The starting design was a 70-residue minibinder that laid a helix against a helix of the crossover junction endodeoxyribonuclease RuvC and paired a strand with the edge of this target's β-sheet.

Target sequence: MSATVRILGIDPGSRVTGFGVIDVRGRDHFYVASGCIKTPADAPLADRIAVIVRHIGEVVTVYKPQQAAVEQVFVNVNPASTLMLGQARGAALAALVSHKLPVSEYTALQVKQAVVGKGKAAKEQVQHMVVQMLGLSGTPQPDAADGLAVALTHALRNHGLAAKLNPSGMQVKRGRFQ

Starting design: QEEESPTVRLLRAFEEAVQSGALSPGASVVIDDSDEEEDAEPYPTESAGGQQVYQYRTRRDLAREARARQ

All structures and binding outcomes described here were computed, not measured.

On the binder's first helix, Val8, Leu11 and Phe14 covered a patch formed by target Ala33, Glu58, Val59 and Val62. Binder Val29 and Ile31 made backbone hydrogen bonds to target Ser34, Cys36 and Lys38, while the connecting loop lay against target Tyr31, Ser137 and Gly138. Each mutant of the binder was made from the current lead, initially this design, and compared with it.

## Mutant 1

Glu2→His, Leu11→Phe, Ile31→Asn and Val53→Ala together underperformed badly in silico, leaving no reliable pose. Binder Ile31 had rested on target Ile37 and His55. A polar amide probably suits that site poorly, although the other mutations may have contributed.

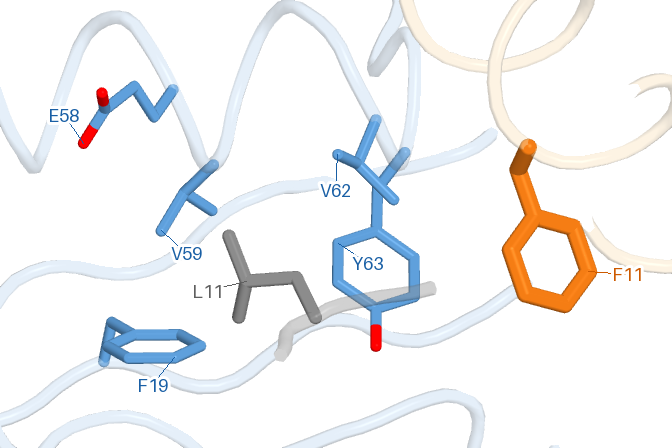
Leu11→Phe overlaid on the lead's pose near target Phe19, Val59 and Val62, with the old side chain gray, the new one orange and target residues blue. The close-ups each come from a single predicted structure, whose polar contacts are dashed; the description keeps to bonds found in a majority of the models.

## Mutant 2

Pro25→Met, Ile31→Gln, Gln51→Asp and Val53→Ser were predicted to be severely damaging. The model could not place the binder with confidence. Position 31 again became polar, and changing binder Gln51 and Val53 may also have loosened the hold on target Thr139–Gln141.

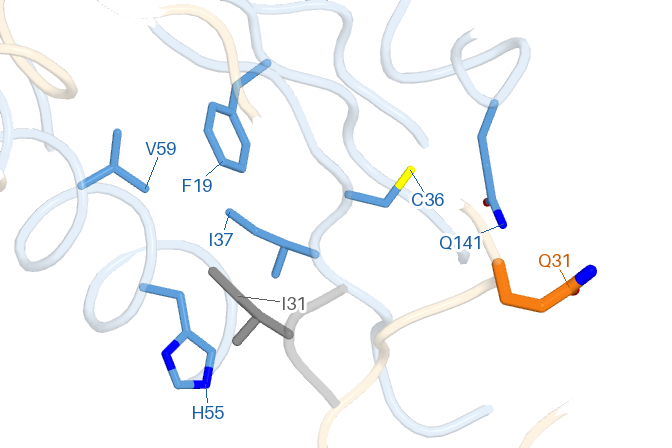
Ile31→Gln superimposed on the lead's pose beside target Ile37, His55 and Val59.

## Mutant 3

With Arg12→Tyr, Phe14→Pro, Glu15→Asp and Gly26→Met, the design was far less likely to bind, by the model. No dependable complex emerged. The first three positions had touched target Val62, Ala33 and Tyr63, respectively, and proline, lacking an amide hydrogen, could have distorted the helix carrying them.

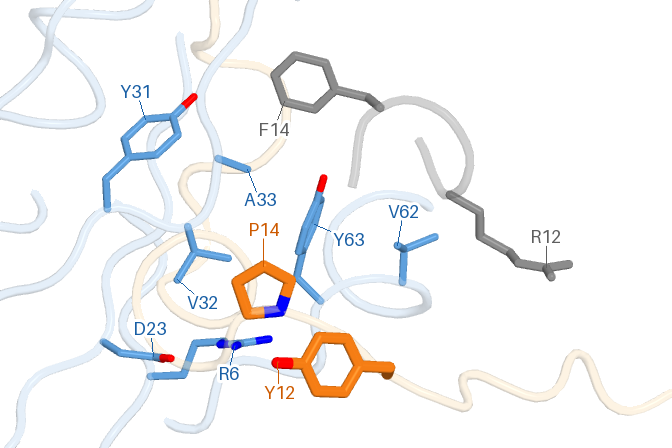
Arg12→Tyr and Phe14→Pro laid onto the lead's pose near target Ala33, Val62 and Tyr63.

## Mutant 4

Arg9→Lys, Pro25→Ala and Gly26→Ala underperformed in silico. Binder residue 25 traded backbone hydrogen bonds with target Ser137 and Gly138 for one with Tyr31. Binder Ala26 pressed against target Gly138, and binder Ala27 lost its bond to target Ser34. The added methyl at position 26 may have displaced the loop; position 9 made no lasting contact either way.

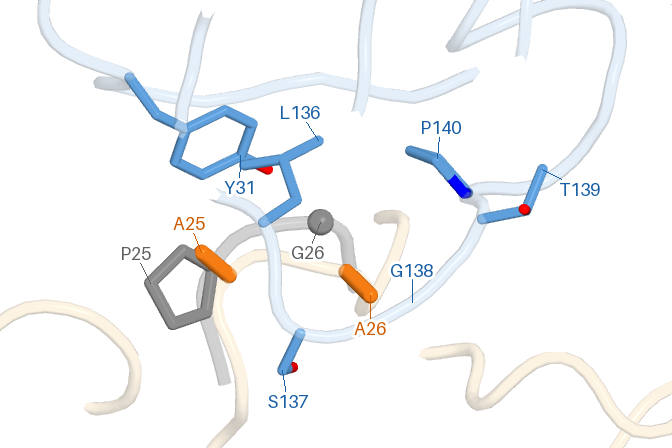
Pro25→Ala and Gly26→Ala with target Tyr31 and Leu136–Pro140.

## Mutant 5

The combination of Arg12→Leu, Phe14→Asp, Val30→Ala and Ile31→Ala was predicted to be highly damaging. Its pose was uncertain, but the two alanines removed surface that had met target Ile37, Lys38 and His55. Aspartate would also bring a charge against target Ala33, where burial is probably costly.

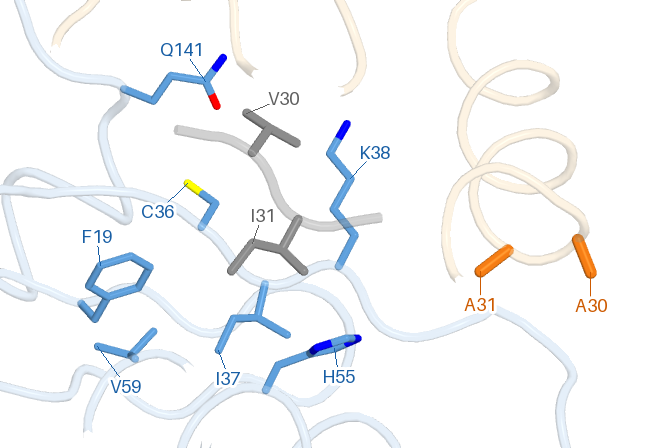
Ile31→Ala and Val30→Ala overlaid on the lead's pose beside target Cys36, Ile37, Lys38 and His55.

## Mutant 6

Ser5→Thr, Phe14→His, Ala27→Glu and Glu41→Ile made binding less likely, by the model. Binder Thr5 preserved the hydrogen bond to target Glu58, and position 41 remained outside the interface. The loss more plausibly came from binder His14, which left target Ala33, or binder Glu27, which gave up backbone bonds to target Tyr31 and Ser34.

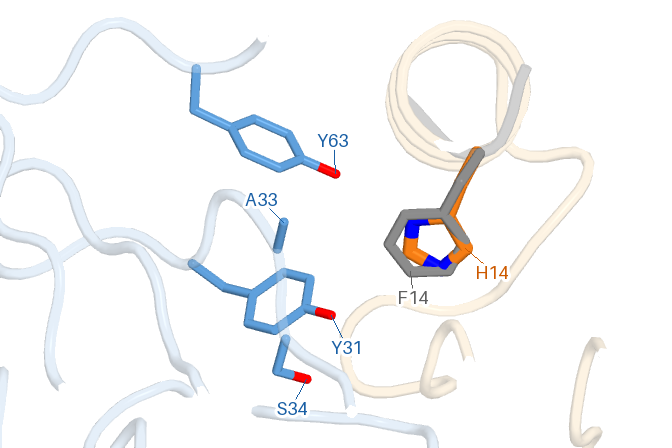
Phe14→His among target Tyr31, Ala33, Ser34 and Tyr63.

## Mutant 7

A design carrying Glu2→Asp, Leu11→Lys, Phe14→Ile and Glu15→Gly underperformed by a wide margin in silico. No binding mode was clearly defined. Lysine would put a charge where leucine had covered target Val59 and Val62, while glycine removed the side chain touching target Tyr63 and may have weakened the helix.

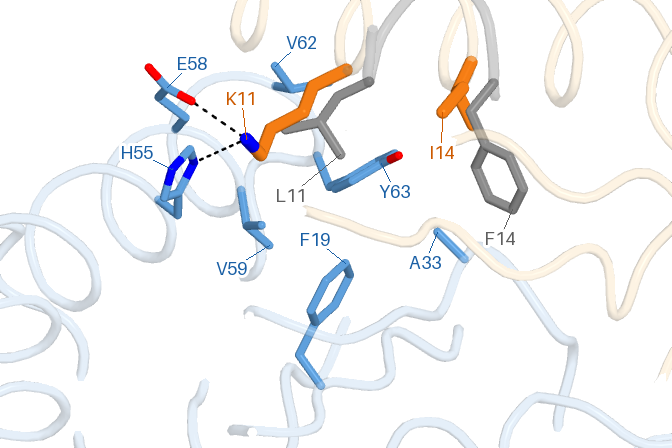
Leu11→Lys and Phe14→Ile with target Phe19, Ala33, Val59 and Val62.

## Mutant 8

Arg12→Lys, Phe14→Ile, Ala27→Lys and Asp32→Ser were predicted to be very damaging, and the binder's position became uncertain. Branched isoleucine may not reproduce the phenyl ring's fit over target Ala33, and lysine at position 27 could have disturbed the loop's bonds to target Tyr31 and Ser34.

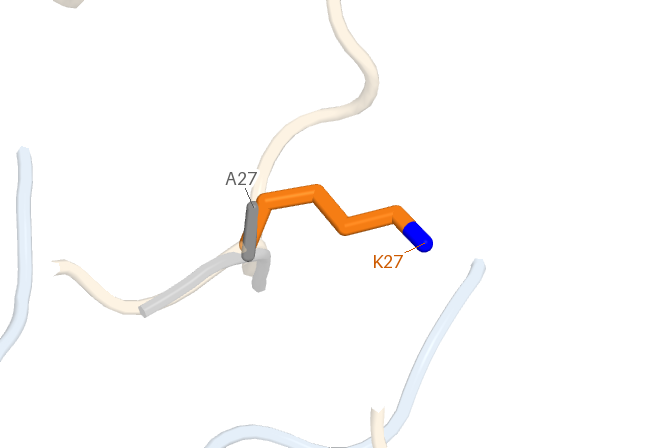
Ala27→Lys, with no target residue near enough to be drawn.

## Mutant 9

After Thr7→Tyr, Phe14→Val, Gly26→Val and Asp33→Asn, the model found binding much less likely and offered no trustworthy pose. Binder Gly26 had grazed target Tyr31 and Gly138, where valine may be too bulky. Losing the ring at position 14, or crowding target His55 with tyrosine, could also have mattered.

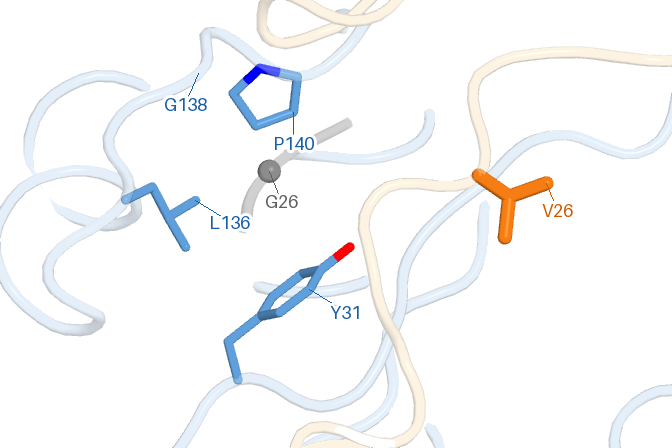
Gly26→Val superimposed on the lead's pose among target Tyr31, Leu136, Gly138 and Pro140.

## Mutant 10

Val8→Ala, Ser24→Pro and Asp33→Glu strongly underperformed in silico. Alanine shortened a side chain that had reached target Glu58 and Val62, proline constrained the loop, and glutamate lengthened the partner of target His55. Without a reliable complex, the size of the loss remained unexplained.

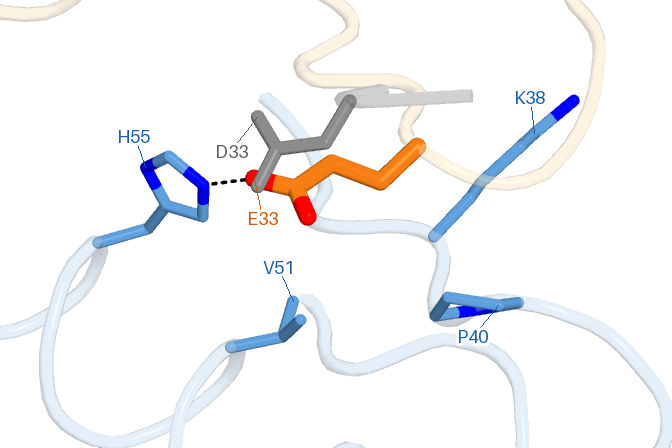
Asp33→Glu with target Lys38, Pro40, Val51 and His55.

## Mutant 11

For Glu15→Phe, Ile31→Trp and Gln51→Met, the prediction was severe damage. The binder had no convincing placement. Tryptophan is hydrophobic but much larger than isoleucine, and wedging it against target Ile37 might pry the paired strands apart.

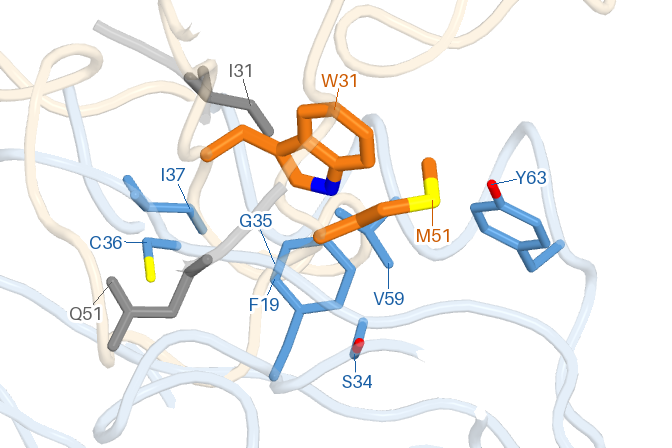
Ile31→Trp and Gln51→Met laid onto the lead's pose, with target Phe19, Cys36, Ile37 and Val59.

## Mutant 12

Pro25→Ser, Gly26→Pro, Ser28→Glu and Gln51→Phe left the design far less likely to bind, by the model. No clear pose survived. Replacing flexible glycine with proline probably reshaped the loop, and binder position 28 lost the hydroxyl that had bonded to the backbone of target Gln141.

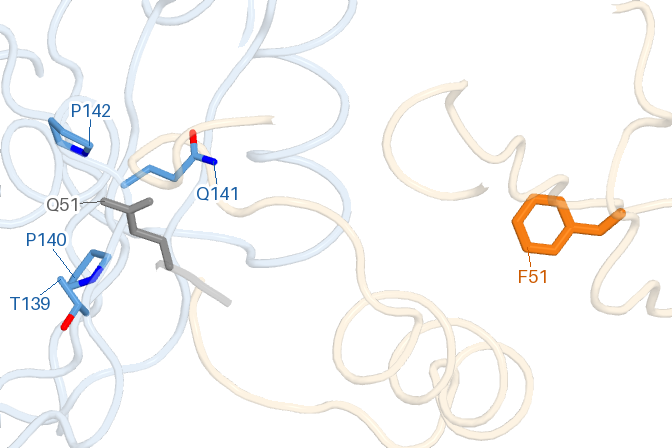
Gln51→Phe overlaid on the lead's pose beside target Thr139–Pro142.

## Mutant 13

Pro25→Ala, Ala27→Val, Asp39→Asn and Ser47→Asp outperformed the starting design in silico, and this mutant became the current lead. Binder Asp47 gained a hydrogen bond to target Gln141, a possible source of the improvement. Binder Val27 kept only the backbone bond to target Tyr31, and position 39 made no stable contact. Binder Ala25 retained its bonds to target Ser137 and Gly138, suggesting that Gly26→Ala had been the liability in mutant 4.

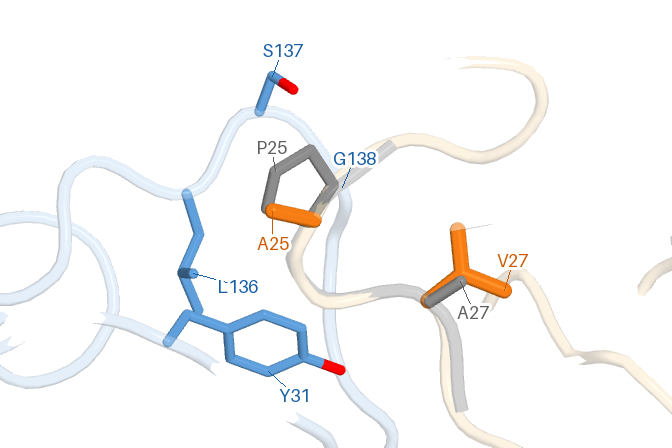
Pro25→Ala and Ala27→Val with target Tyr31 and Leu136–Gly138.

## Mutant 14

Glu15→Arg, Gln55→Arg and Ala63→Glu were predicted to be advantageous, and all three were carried forward. Glutamate at position 15 had simply leaned on target Tyr63; the longer arginine also lay along target Val62 and hydrogen-bonded to its backbone. This may have outweighed binder Arg55 approaching the like-charged target Lys38, and the loss of hydrogen bonds to target Gly138 and Gln141 from binder Ala25 and Asp47. Binder Glu63 stayed out of the interface.

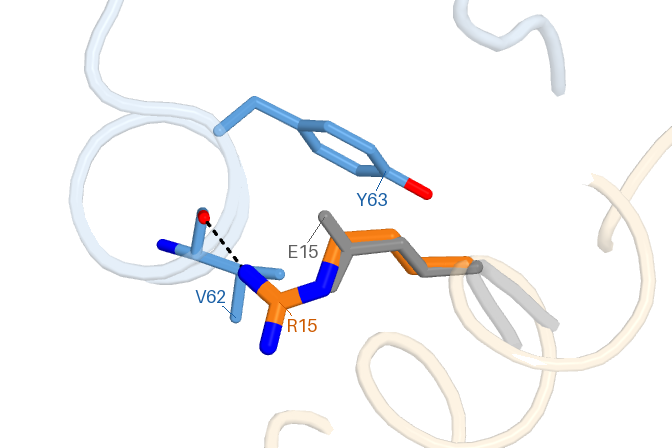
Glu15→Arg beside target Val62 and Tyr63.

## Mutant 15

Leu11→Asp, Val30→Trp and Asp33→Asn greatly underperformed the current lead in silico, with no credible pose. Aspartate would face nonpolar target Val59 and Val62 and acidic Glu58, probably a poor match. Neutral asparagine could not maintain the lead's salt bridge from binder Asp33 to target Arg54.

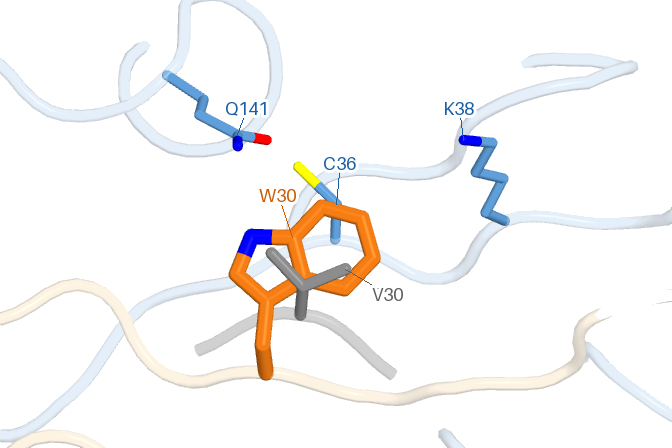
Val30→Trp with target Cys36, Lys38 and Gln141.

## Mutant 16

Phe14→Tyr, Arg15→Trp, Val29→Thr and Asp32→Glu made binding far less likely, by the model. The strands stayed paired, and binder Tyr14 gained a hydrogen bond to target Tyr31, though binder Val27 lost its own. Tryptophan forfeited the bond to target Val62, and threonine set a more polar group against target Phe19. These changes may account for only part of so large a loss.

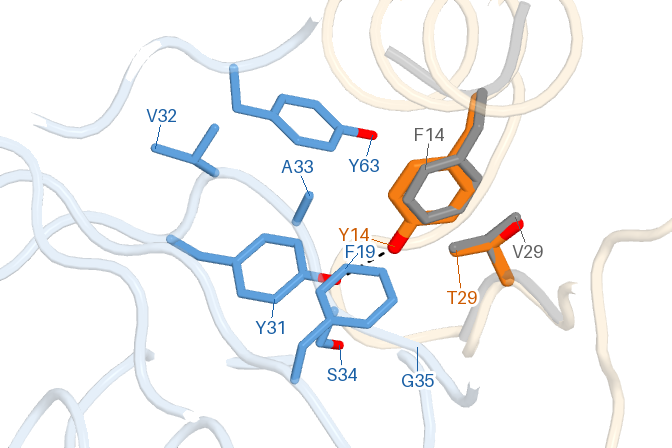
Val29→Thr and Phe14→Tyr near target Phe19, Tyr31, Ala33 and Ser34.

## Mutant 17

Together, Ser24→Pro, Asp33→Glu and Gln51→Arg were predicted to be damaging. Binder Glu33 kept the links to target Arg54 and His55, and binder Pro24 settled against target Ser137. However, binder residues 51 and 25 lost touch with target Pro140 and Leu136, respectively, suggesting a poorer fit along that target loop.

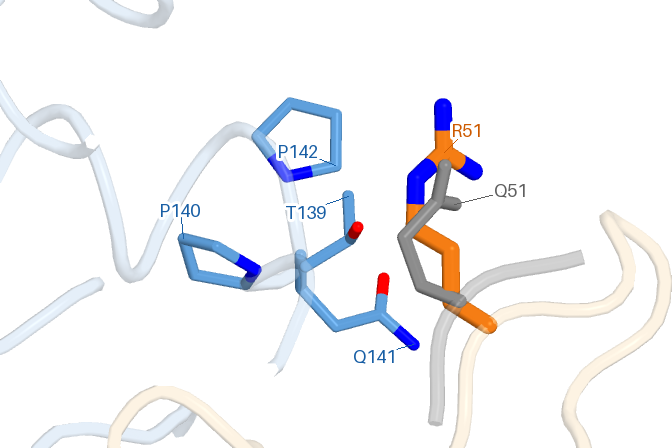
Gln51→Arg beside target Thr139–Pro142.

## Mutant 18

The design with Leu11→Phe, Arg15→Asp and Val29→Ile underperformed in silico. Binder Phe11 extended to target Phe19 and Tyr63, while binder Ile29 no longer touched that phenylalanine, so the two enlarged residues may have competed for space. Binder Asp15 hydrogen-bonded to target Tyr63 but surrendered both contacts with target Val62.

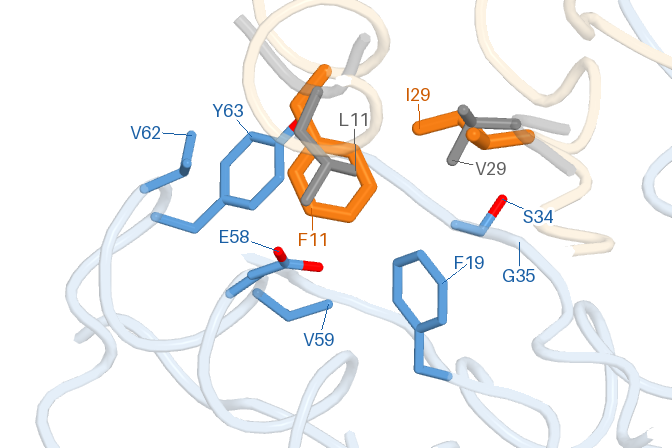
Leu11→Phe and Val29→Ile with target Phe19, Val59, Val62 and Tyr63.

## The final design and the target's preferences

Mutant 14 was the best design overall, far outperforming the start in silico. It carried Glu15→Arg, Pro25→Ala, Ala27→Val, Asp39→Asn, Ser47→Asp, Gln55→Arg and Ala63→Glu.

Final design: QEEESPTVRLLRAFREAVQSGALSAGVSVVIDDSDEEENAEPYPTEDAGGQQVYRYRTRRDLEREARARQ

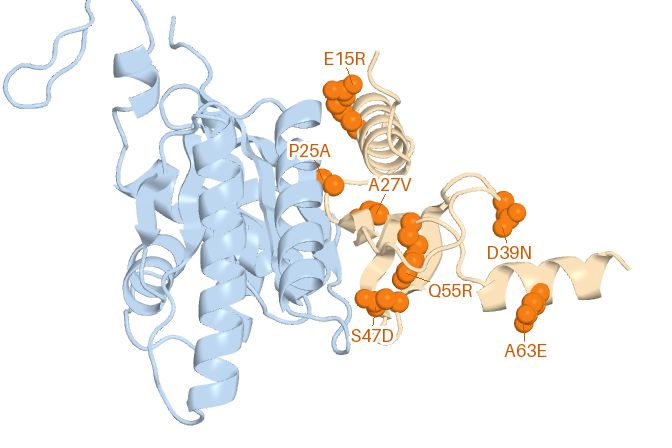
The final complex, with the target pale blue, the binder pale orange and side chains that differ from the start as orange spheres.

Because mutations always came in groups, preferences at single positions are inferences. The predictions favored a hydrophobic core of closely fitted binder residues: Val8 and Leu11 against target Val62, Phe14 over target Ala33, Val29 on target Phe19, and Ile31 on target Ile37, with the last two also pairing their backbone to the target's sheet.

Around this core, they favored arginine at binder position 15 to reach the backbone of target Val62, aspartate at 33 facing target Arg54 and His55, and glutamine at 51 along target Pro140–Pro142. The binder's loop accommodated Ala25 and Val27 but fared best with Gly26. The changes to avoid, by the model, were polar or charged groups in the core, enlarging or trimming its side chains, proline or glycine in the contact helix, and any side chain at position 26.